# Mutational analysis of a minibinder against a Spiroplasma sugar-phosphate isomerase

The target was a sugar-phosphate isomerase of the RpiB/LacA/LacB family from an unclassified Spiroplasma.

Target sequence: MKIAIGALNVSKEYYEELVKFIEKELKLTVSSKFVDENIVKVNKKINSLLENKFVDLAVMIEPFGIASFMIGSKNKNVICAPACDELTAKMTKRHNNSNLLIIASAITGLEMAKQISKNFLTTPYDGGRHQVRVDMLKSLLEGE

Starting minibinder, 78 residues: STDAEKVEADSKDLQLTINMLREEAKKTKQPKKYFRQLDAVEKKLKASKSFSPPEALAAARRMGISLMAIYKSMLANN

The site on the target was largely hydrophobic, combining loop residues Val10, Phe64 and Ile107 with a helical stretch bearing Ile66, Ala67, Phe69, Met70 and Lys74. The binder faced it with helices 1 and 3. At each step, mutations were made in the working design, the best sequence found up to that point, and judged against it. All structures and binding outcomes were computational predictions, and none was tested experimentally.

## Step 1: L16T/I65E

Binder Leu16, in helix 1, grazed target Ile39, while Ile65, in helix 3, rested against target Ile107. Replacing them with threonine and glutamate was expected to leave affinity essentially unchanged. Thr16 kept the marginal contact, and Glu65 had no stable partner. New contacts of binder Asp13 and Met20 with target Pro63 and Ile71, respectively, may have offset that loss. Neither mutation was retained.

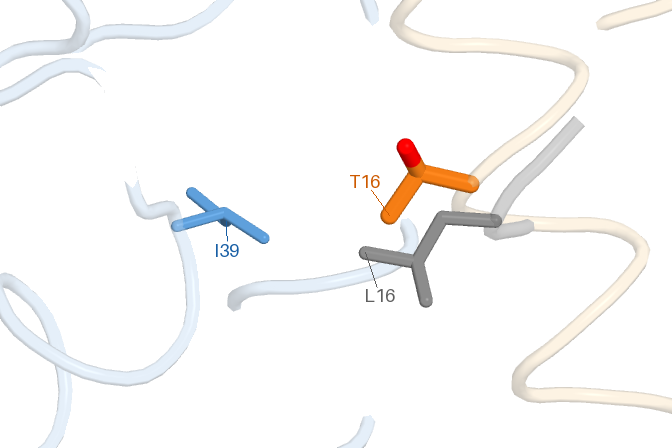
L16T beside target Ile39, with the old side chain in gray, the new one in orange and the target in blue. Only one of the repeated predictions is pictured each time, with dashes for its possible hydrogen bonds; the text goes by what most predictions agree on, which may be fewer bonds.

## Step 2: L14V/R61Y

Leu14, in binder helix 1, lay against target Phe64. Arg61, in helix 3, contacted target Ile107 and hydrogen-bonded to the backbone of target Ala106. The pair of mutations was expected to reduce affinity greatly. No reliable binding pose emerged. Tyrosine probably could not reproduce the arginine's hydrogen bond, and valine has less reach than leucine, so either could have been responsible.

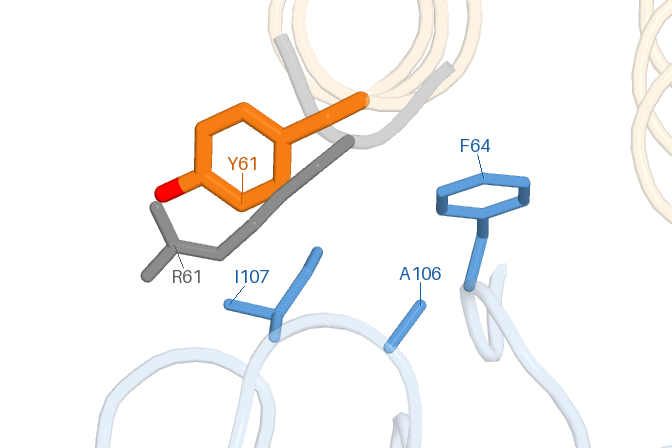
R61Y with target Phe64, Ala106 and Ile107.

## Step 3: D13S/Y71F

In helix 1, binder Asp13 touched target Phe64 and sat near the like charge of target Glu62. In helix 3, Tyr71 covered target Phe69 and Met70. Expected affinity was about the same after mutation, and the starting design stood. Ser13 still met Phe64, while Phe71 kept both partners and added target Ile66. The tyrosine hydroxyl seemed dispensable, and removing the charge brought no evident benefit.

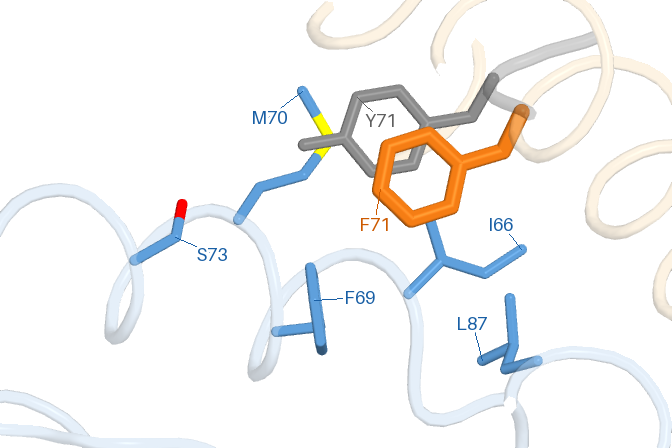
Y71F among target Ile66, Phe69, Met70, Ser73 and Leu87.

## Step 4: L21W/L75I

Binder Leu21 (helix 1) leaned on target Met70, and Leu75 (helix 3) only brushed target Phe69. A large reduction in affinity was expected with tryptophan and isoleucine in their places. The complex could not be modelled with confidence. The bulky indole may have crowded the interface, although β-branched isoleucine could also have disturbed its helix.

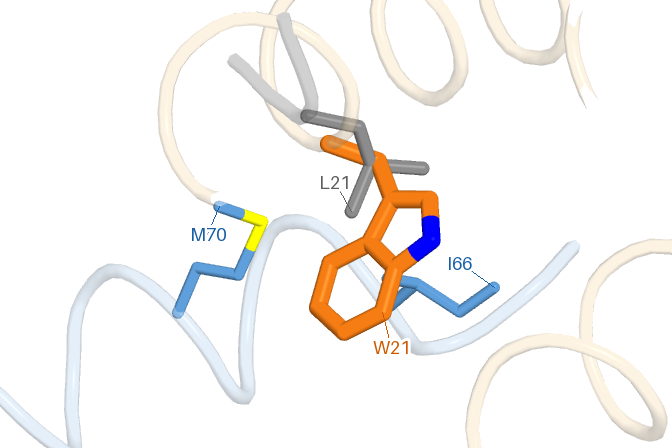
L21W near target Ile66 and Met70.

## Step 5: L16F/K72M

This step altered binder Leu16, at the fringe of target Ile39, and Lys72, a helix 3 residue without a persistent target contact. No appreciable change in affinity was expected, and the mutations were set aside. Phe16 reached target Ile39, Val40 and Ala67, and Met72 skimmed target Leu87. The contacts did not explain why this extra packing yielded nothing.

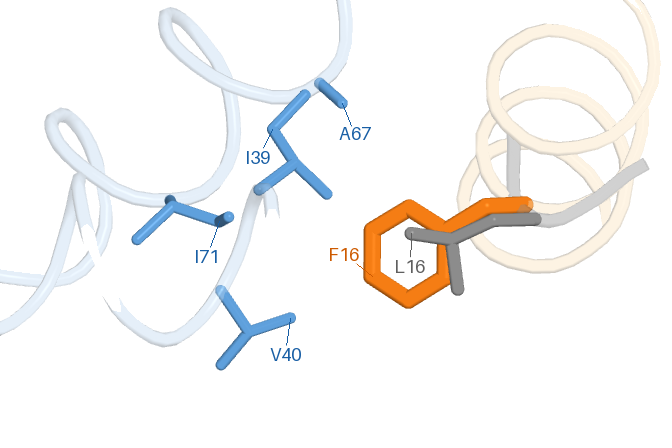
L16F with target Ile39, Val40, Ala67 and Ile71.

## Step 6: D10N/L67Y

Asp10, in binder helix 1, adjoined target Phe64, while Leu67, in helix 3, scarcely reached target Ile66. Together the mutations were expected to reduce affinity sharply. Both contacts nevertheless persisted, and the backbone of binder Ser1 gained a hydrogen bond to target Glu13. The interface offered no clear cause, though tyrosine may have fitted poorly within the binder itself.

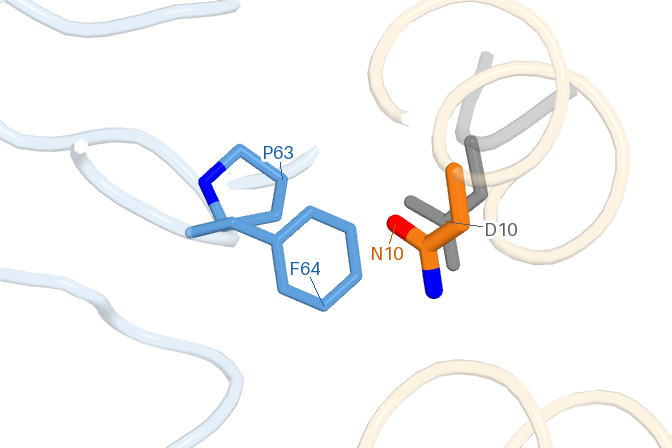
D10N beside target Pro63 and Phe64.

## Step 7: L67E/Y71F

Binder Leu67, in light contact with target Ile66, became glutamate, and Tyr71, over target Phe69 and Met70, became phenylalanine. Expected affinity fell steeply, and the binder's placement was uncertain. Because Y71F had been tolerated in step 3, the likelier cause was the charge at position 67, near a hydrophobic surface.

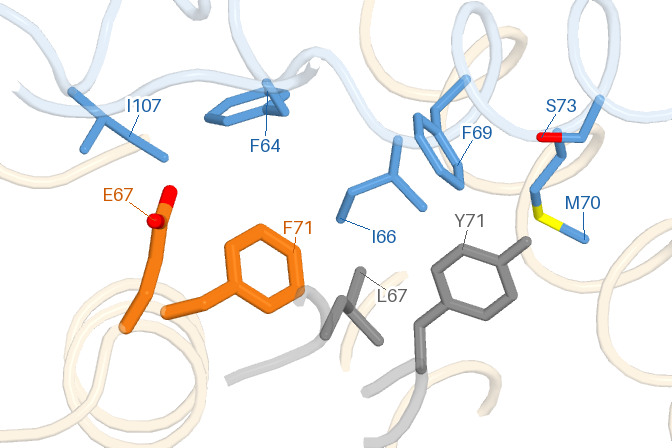
L67E/Y71F overlaid on the working design's pose, with target Phe64, Ile66, Phe69 and Met70.

## Step 8: L14F/E24Y

Aromatic residues replaced binder Leu14, which contacted target Phe64, and Glu24, also in helix 1, which lay along target Met70 and formed a salt bridge with target Lys74. This was expected to reduce affinity severely. No dependable pose was found. Tyrosine cannot form that salt bridge, and a ring at position 14 may have been too bulky, but the effects were not separable.

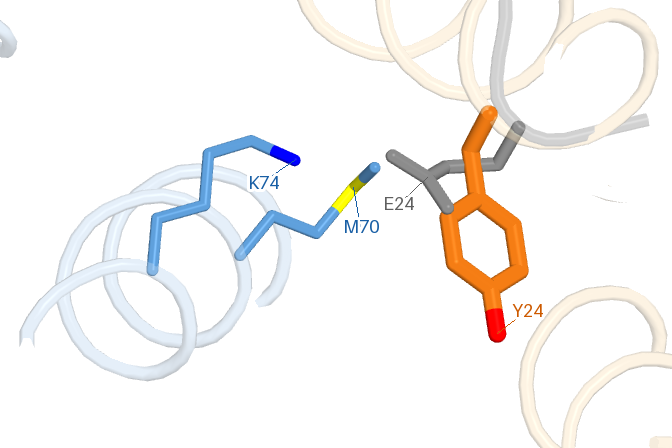
E24Y overlaid on the working design's pose, with target Met70 and Lys74.

## Step 9: D10S/A60V

Binder Asp10 and Ala60 met target Phe64 from helices 1 and 3. Their mutation was expected to reduce affinity, though less drastically than the preceding pair. Ser10 held its contact, but Val60 only grazed the ring, and binder Asp13 shifted from Phe64 to target Pro63. The larger valine may have unsettled the packing around Phe64.

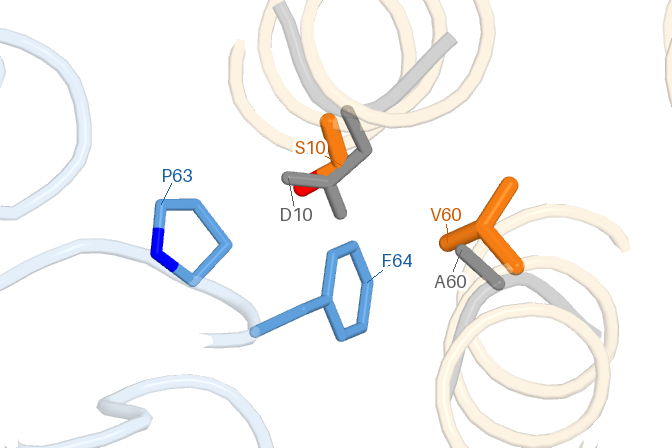
D10S/A60V around target Pro63 and Phe64.

## Step 10: M20H/L67V

Met20, in binder helix 1, spanned target Ala67 and Met70, and binder Leu67 bordered target Ile66. With histidine and valine there, affinity was expected to drop greatly. The model gave no trustworthy contacts. Polar, rigid histidine plausibly suited this nonpolar patch less than methionine did, while valine is a poorer helix former than leucine.

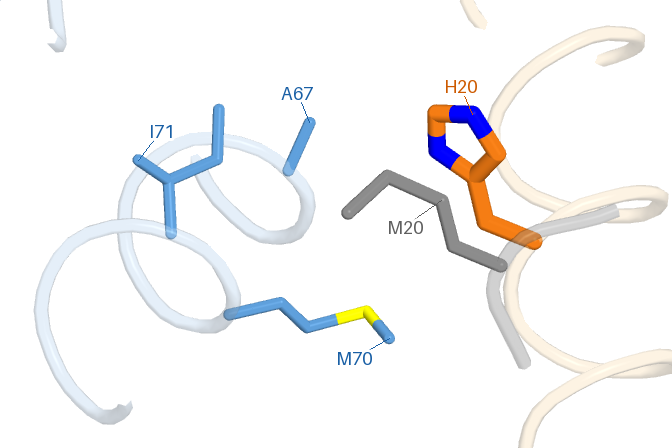
M20H with target Ala67, Met70 and Ile71.

## Step 11: K27Q/L67V

Lys27, in binder helix 1, sat near the like charge of target Lys74. It became glutamine, while binder Leu67, at the edge of target Ile66, again became valine. The expected result was a large reduction in affinity. Gln27 made no lasting contact, and Val67 engaged Ile66 more fully, so the contacts did not account for the loss. Every variant at position 67 had fared badly, suggesting that leucine supported the binder's own packing.

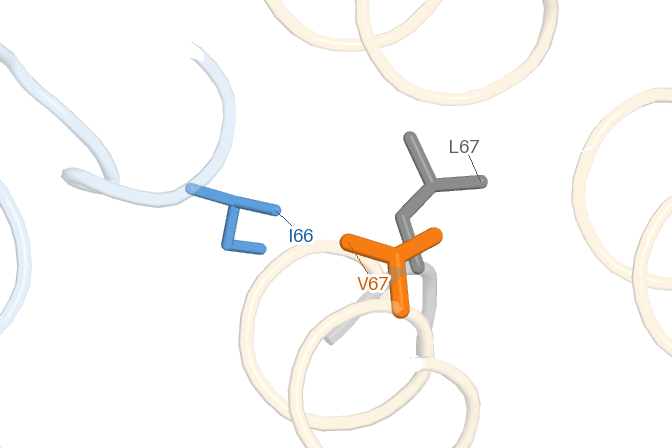
L67V beside target Ile66.

## Step 12: M20F/Y71R

Binder Met20 and Tyr71 shared target Met70, with the former also touching target Ala67 and the latter target Phe69. Substituting phenylalanine and arginine was expected to reduce affinity substantially. No convincing complex was obtained. Arginine would have brought a charge onto a hydrophobic patch, and phenylalanine may have lacked the flexibility needed at position 20.

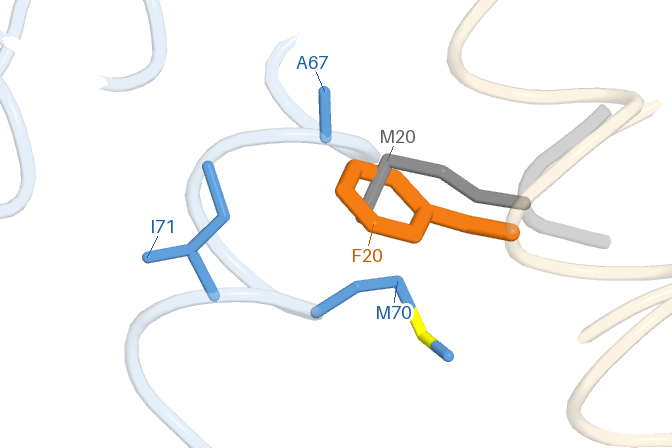
M20F near target Ala67, Met70 and Ile71.

## Step 13: D13S/L14Y

Serine and tyrosine replaced binder Asp13 and Leu14, neighbours that both contacted target Phe64. A major loss of affinity was expected, and the binding geometry was unresolved. Since D13S had been accommodated in step 3, the large phenolic side chain at position 14 was the more probable cause.

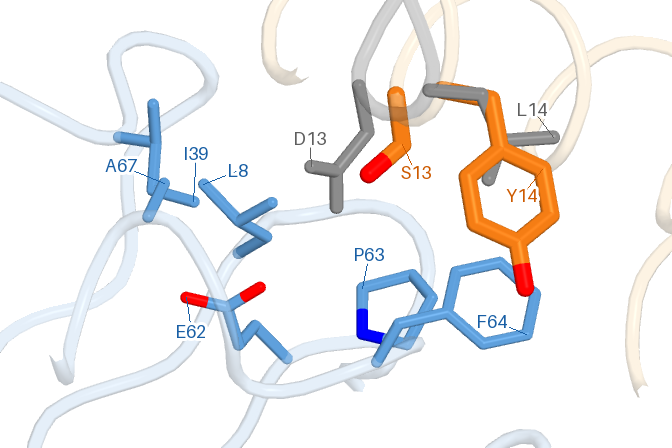
D13S/L14Y with target Leu8, Ile39, Glu62, Pro63 and Phe64.

## Step 14: D13T/L14W

The same two binder residues against target Phe64 became threonine and tryptophan. These mutations were expected to reduce affinity greatly. Both positions still touched Phe64, Thr13 added target Pro63, and binder Leu16, Met20 and Leu21 gained contacts with target Ile39, Ile71 and Ile66, respectively. The added contacts left the loss unexplained, although accommodating tryptophan may have strained the fit.

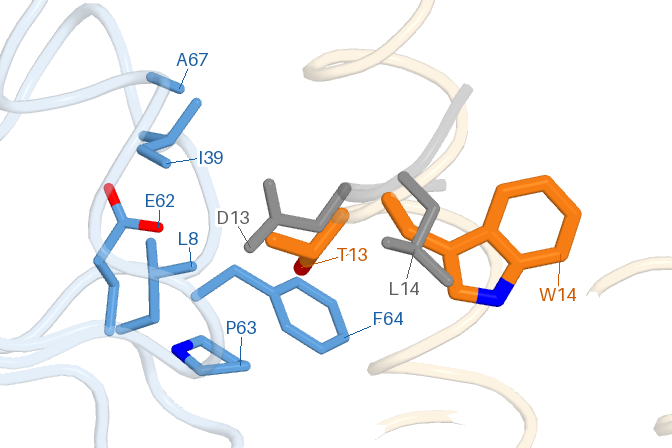
D13T/L14W with target Leu8, Ile39, Glu62, Pro63 and Phe64.

## Step 15: L14I/R61H

Binder Leu14, on target Phe64, became its isomer isoleucine, and Arg61, which engaged target Ile107 and the Ala106 backbone, became histidine. Affinity was expected to be far lower. The binder could not be placed reliably. Histidine was probably too short for the hydrogen bond, and position 14 may have required leucine's shape as well as its size.

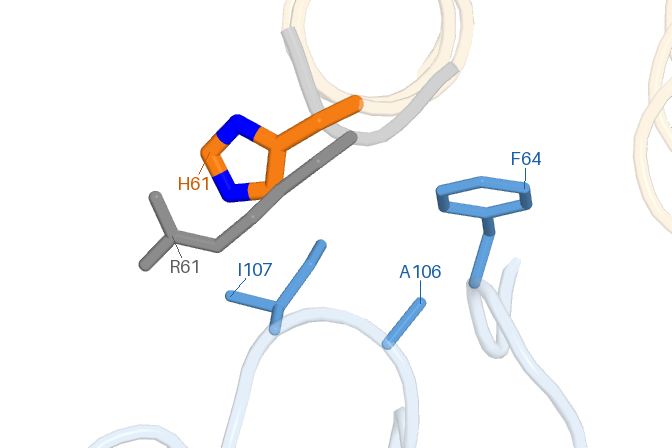
R61H with target Phe64, Ala106 and Ile107.

## Step 16: D10N/T17S

The working design was still the starting sequence, in which helix 1 residues Asp10 and Thr17 contacted target Phe64 and Ile66, respectively. These conservative mutations were expected to enhance affinity, and both were carried forward. Each position kept its partner, binder Leu67 settled against target Ile66, and the binder's Ser1 backbone hydrogen-bonded to target Glu13.

That bond had also accompanied D10N in step 6, whose loss now pointed more firmly to L67Y. A neutral amide may have suited the Phe64 ring better than a carboxylate, and removing threonine's methyl group may have eased packing around Ile66. Neither mutation was tested alone.

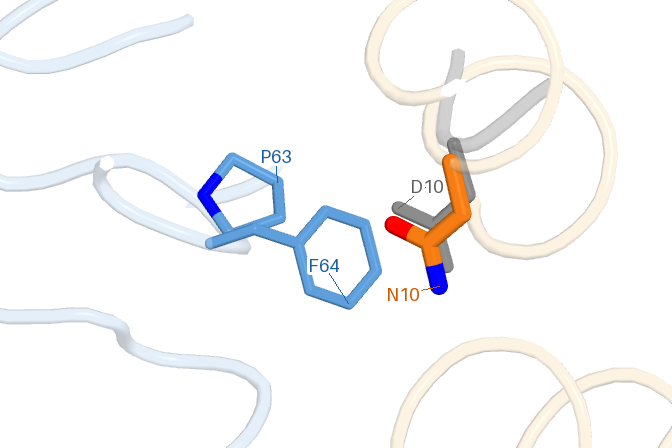
D10N next to target Pro63 and Phe64.

## Step 17: D13F/I65M

In the new working design, Asp13 still touched target Phe64 close to target Glu62, while Ile65 only skimmed target Ile107. Phenylalanine and methionine were expected to enhance affinity further, and both entered the working design. Phe13 nestled among target Leu8, Val10, Ile39 and Phe64, and Met65 lay against Ile107. Binder Arg61 gained a hydrogen bond to the Ile107 backbone, and Leu75 closed onto target Phe69.

Serine at position 13 had removed the charge without evident gain, so filling the hydrophobic pocket probably mattered more than relieving repulsion. Methionine's longer reach may also have contributed.

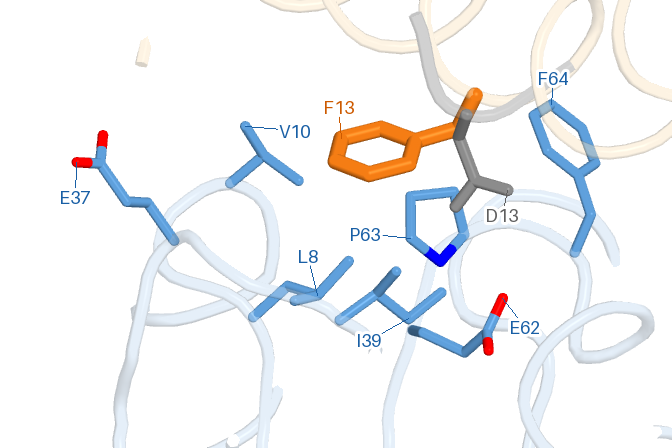
D13F among target Leu8, Val10, Ile39, Glu62 and Phe64.

## Step 18: S1D/R61L

Ser1, in the binder's N-terminal loop, hydrogen-bonded through its backbone to target Glu13, and Arg61 both contacted target Ile107 and bonded to its backbone. Mutating them was expected to reduce affinity sharply, so the working design was kept. Asp1 had no stable contact, perhaps through repulsion from Glu13. Leu61 still touched Ile107, but its side chain could not hydrogen-bond, and binder Met65 and Leu75 lost their packing on target Ile107 and Phe69. The arginine may therefore have helped to position helix 3.

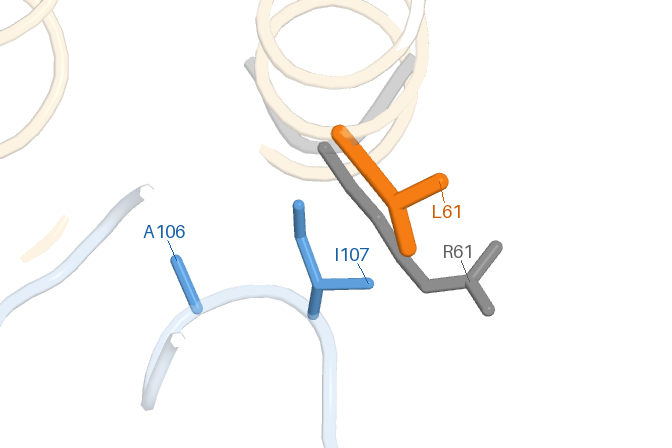
R61L beside target Ala106 and Ile107.

## The design carrying D10N/D13F/T17S/I65M

The best design combined the mutations of steps 16 and 17. Its interface was modelled with confidence, and it was expected to have much higher affinity than the starting binder.

Final sequence: STDAEKVEANSKFLQLSINMLREEAKKTKQPKKYFRQLDAVEKKLKASKSFSPPEALAAARRMGMSLMAIYKSMLANN

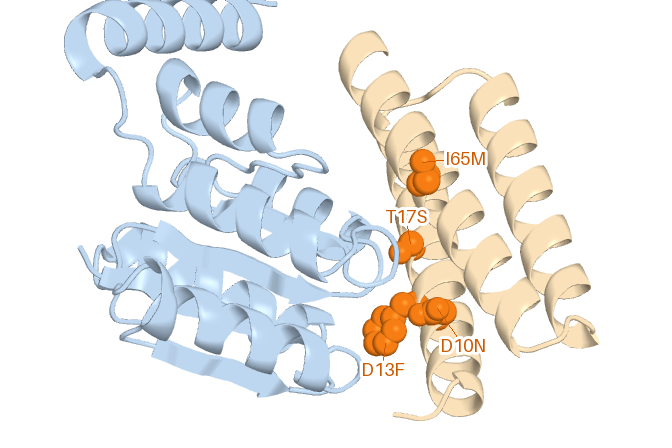
The final complex, with the target in pale blue, the binder in pale orange and the side chains that differ from the start as orange spheres.

The predictions favored a binder that surrounded target Phe64 with uncharged side chains: asparagine at position 10, leucine at 14, a small alanine at 60, and a phenylalanine at 13 that also reached target Leu8, Val10 and Ile39. Along the target helix, they favored a small Ser17 beside target Ile66, with binder Met20, Leu21, Leu67, Met68, Leu75 and an aromatic residue at 71 covering the nonpolar surface. Binder Met65 and Arg61 together held target Ile107. Polar anchors ran from Arg61 to the target backbone, from Glu24 to target Lys74 and from Ser1 to target Glu13.

The predictions most consistently disfavored replacing binder Leu14, Arg61 or Leu67, even where leucine gave way to another aliphatic residue. Losses also accompanied rings at positions 20, 21 and 24, valine at 60 and a charge at 71, whereas positions 16 and 72 tolerated the changes tried. Because all mutations were made in pairs, these preferences for individual positions remained inferences.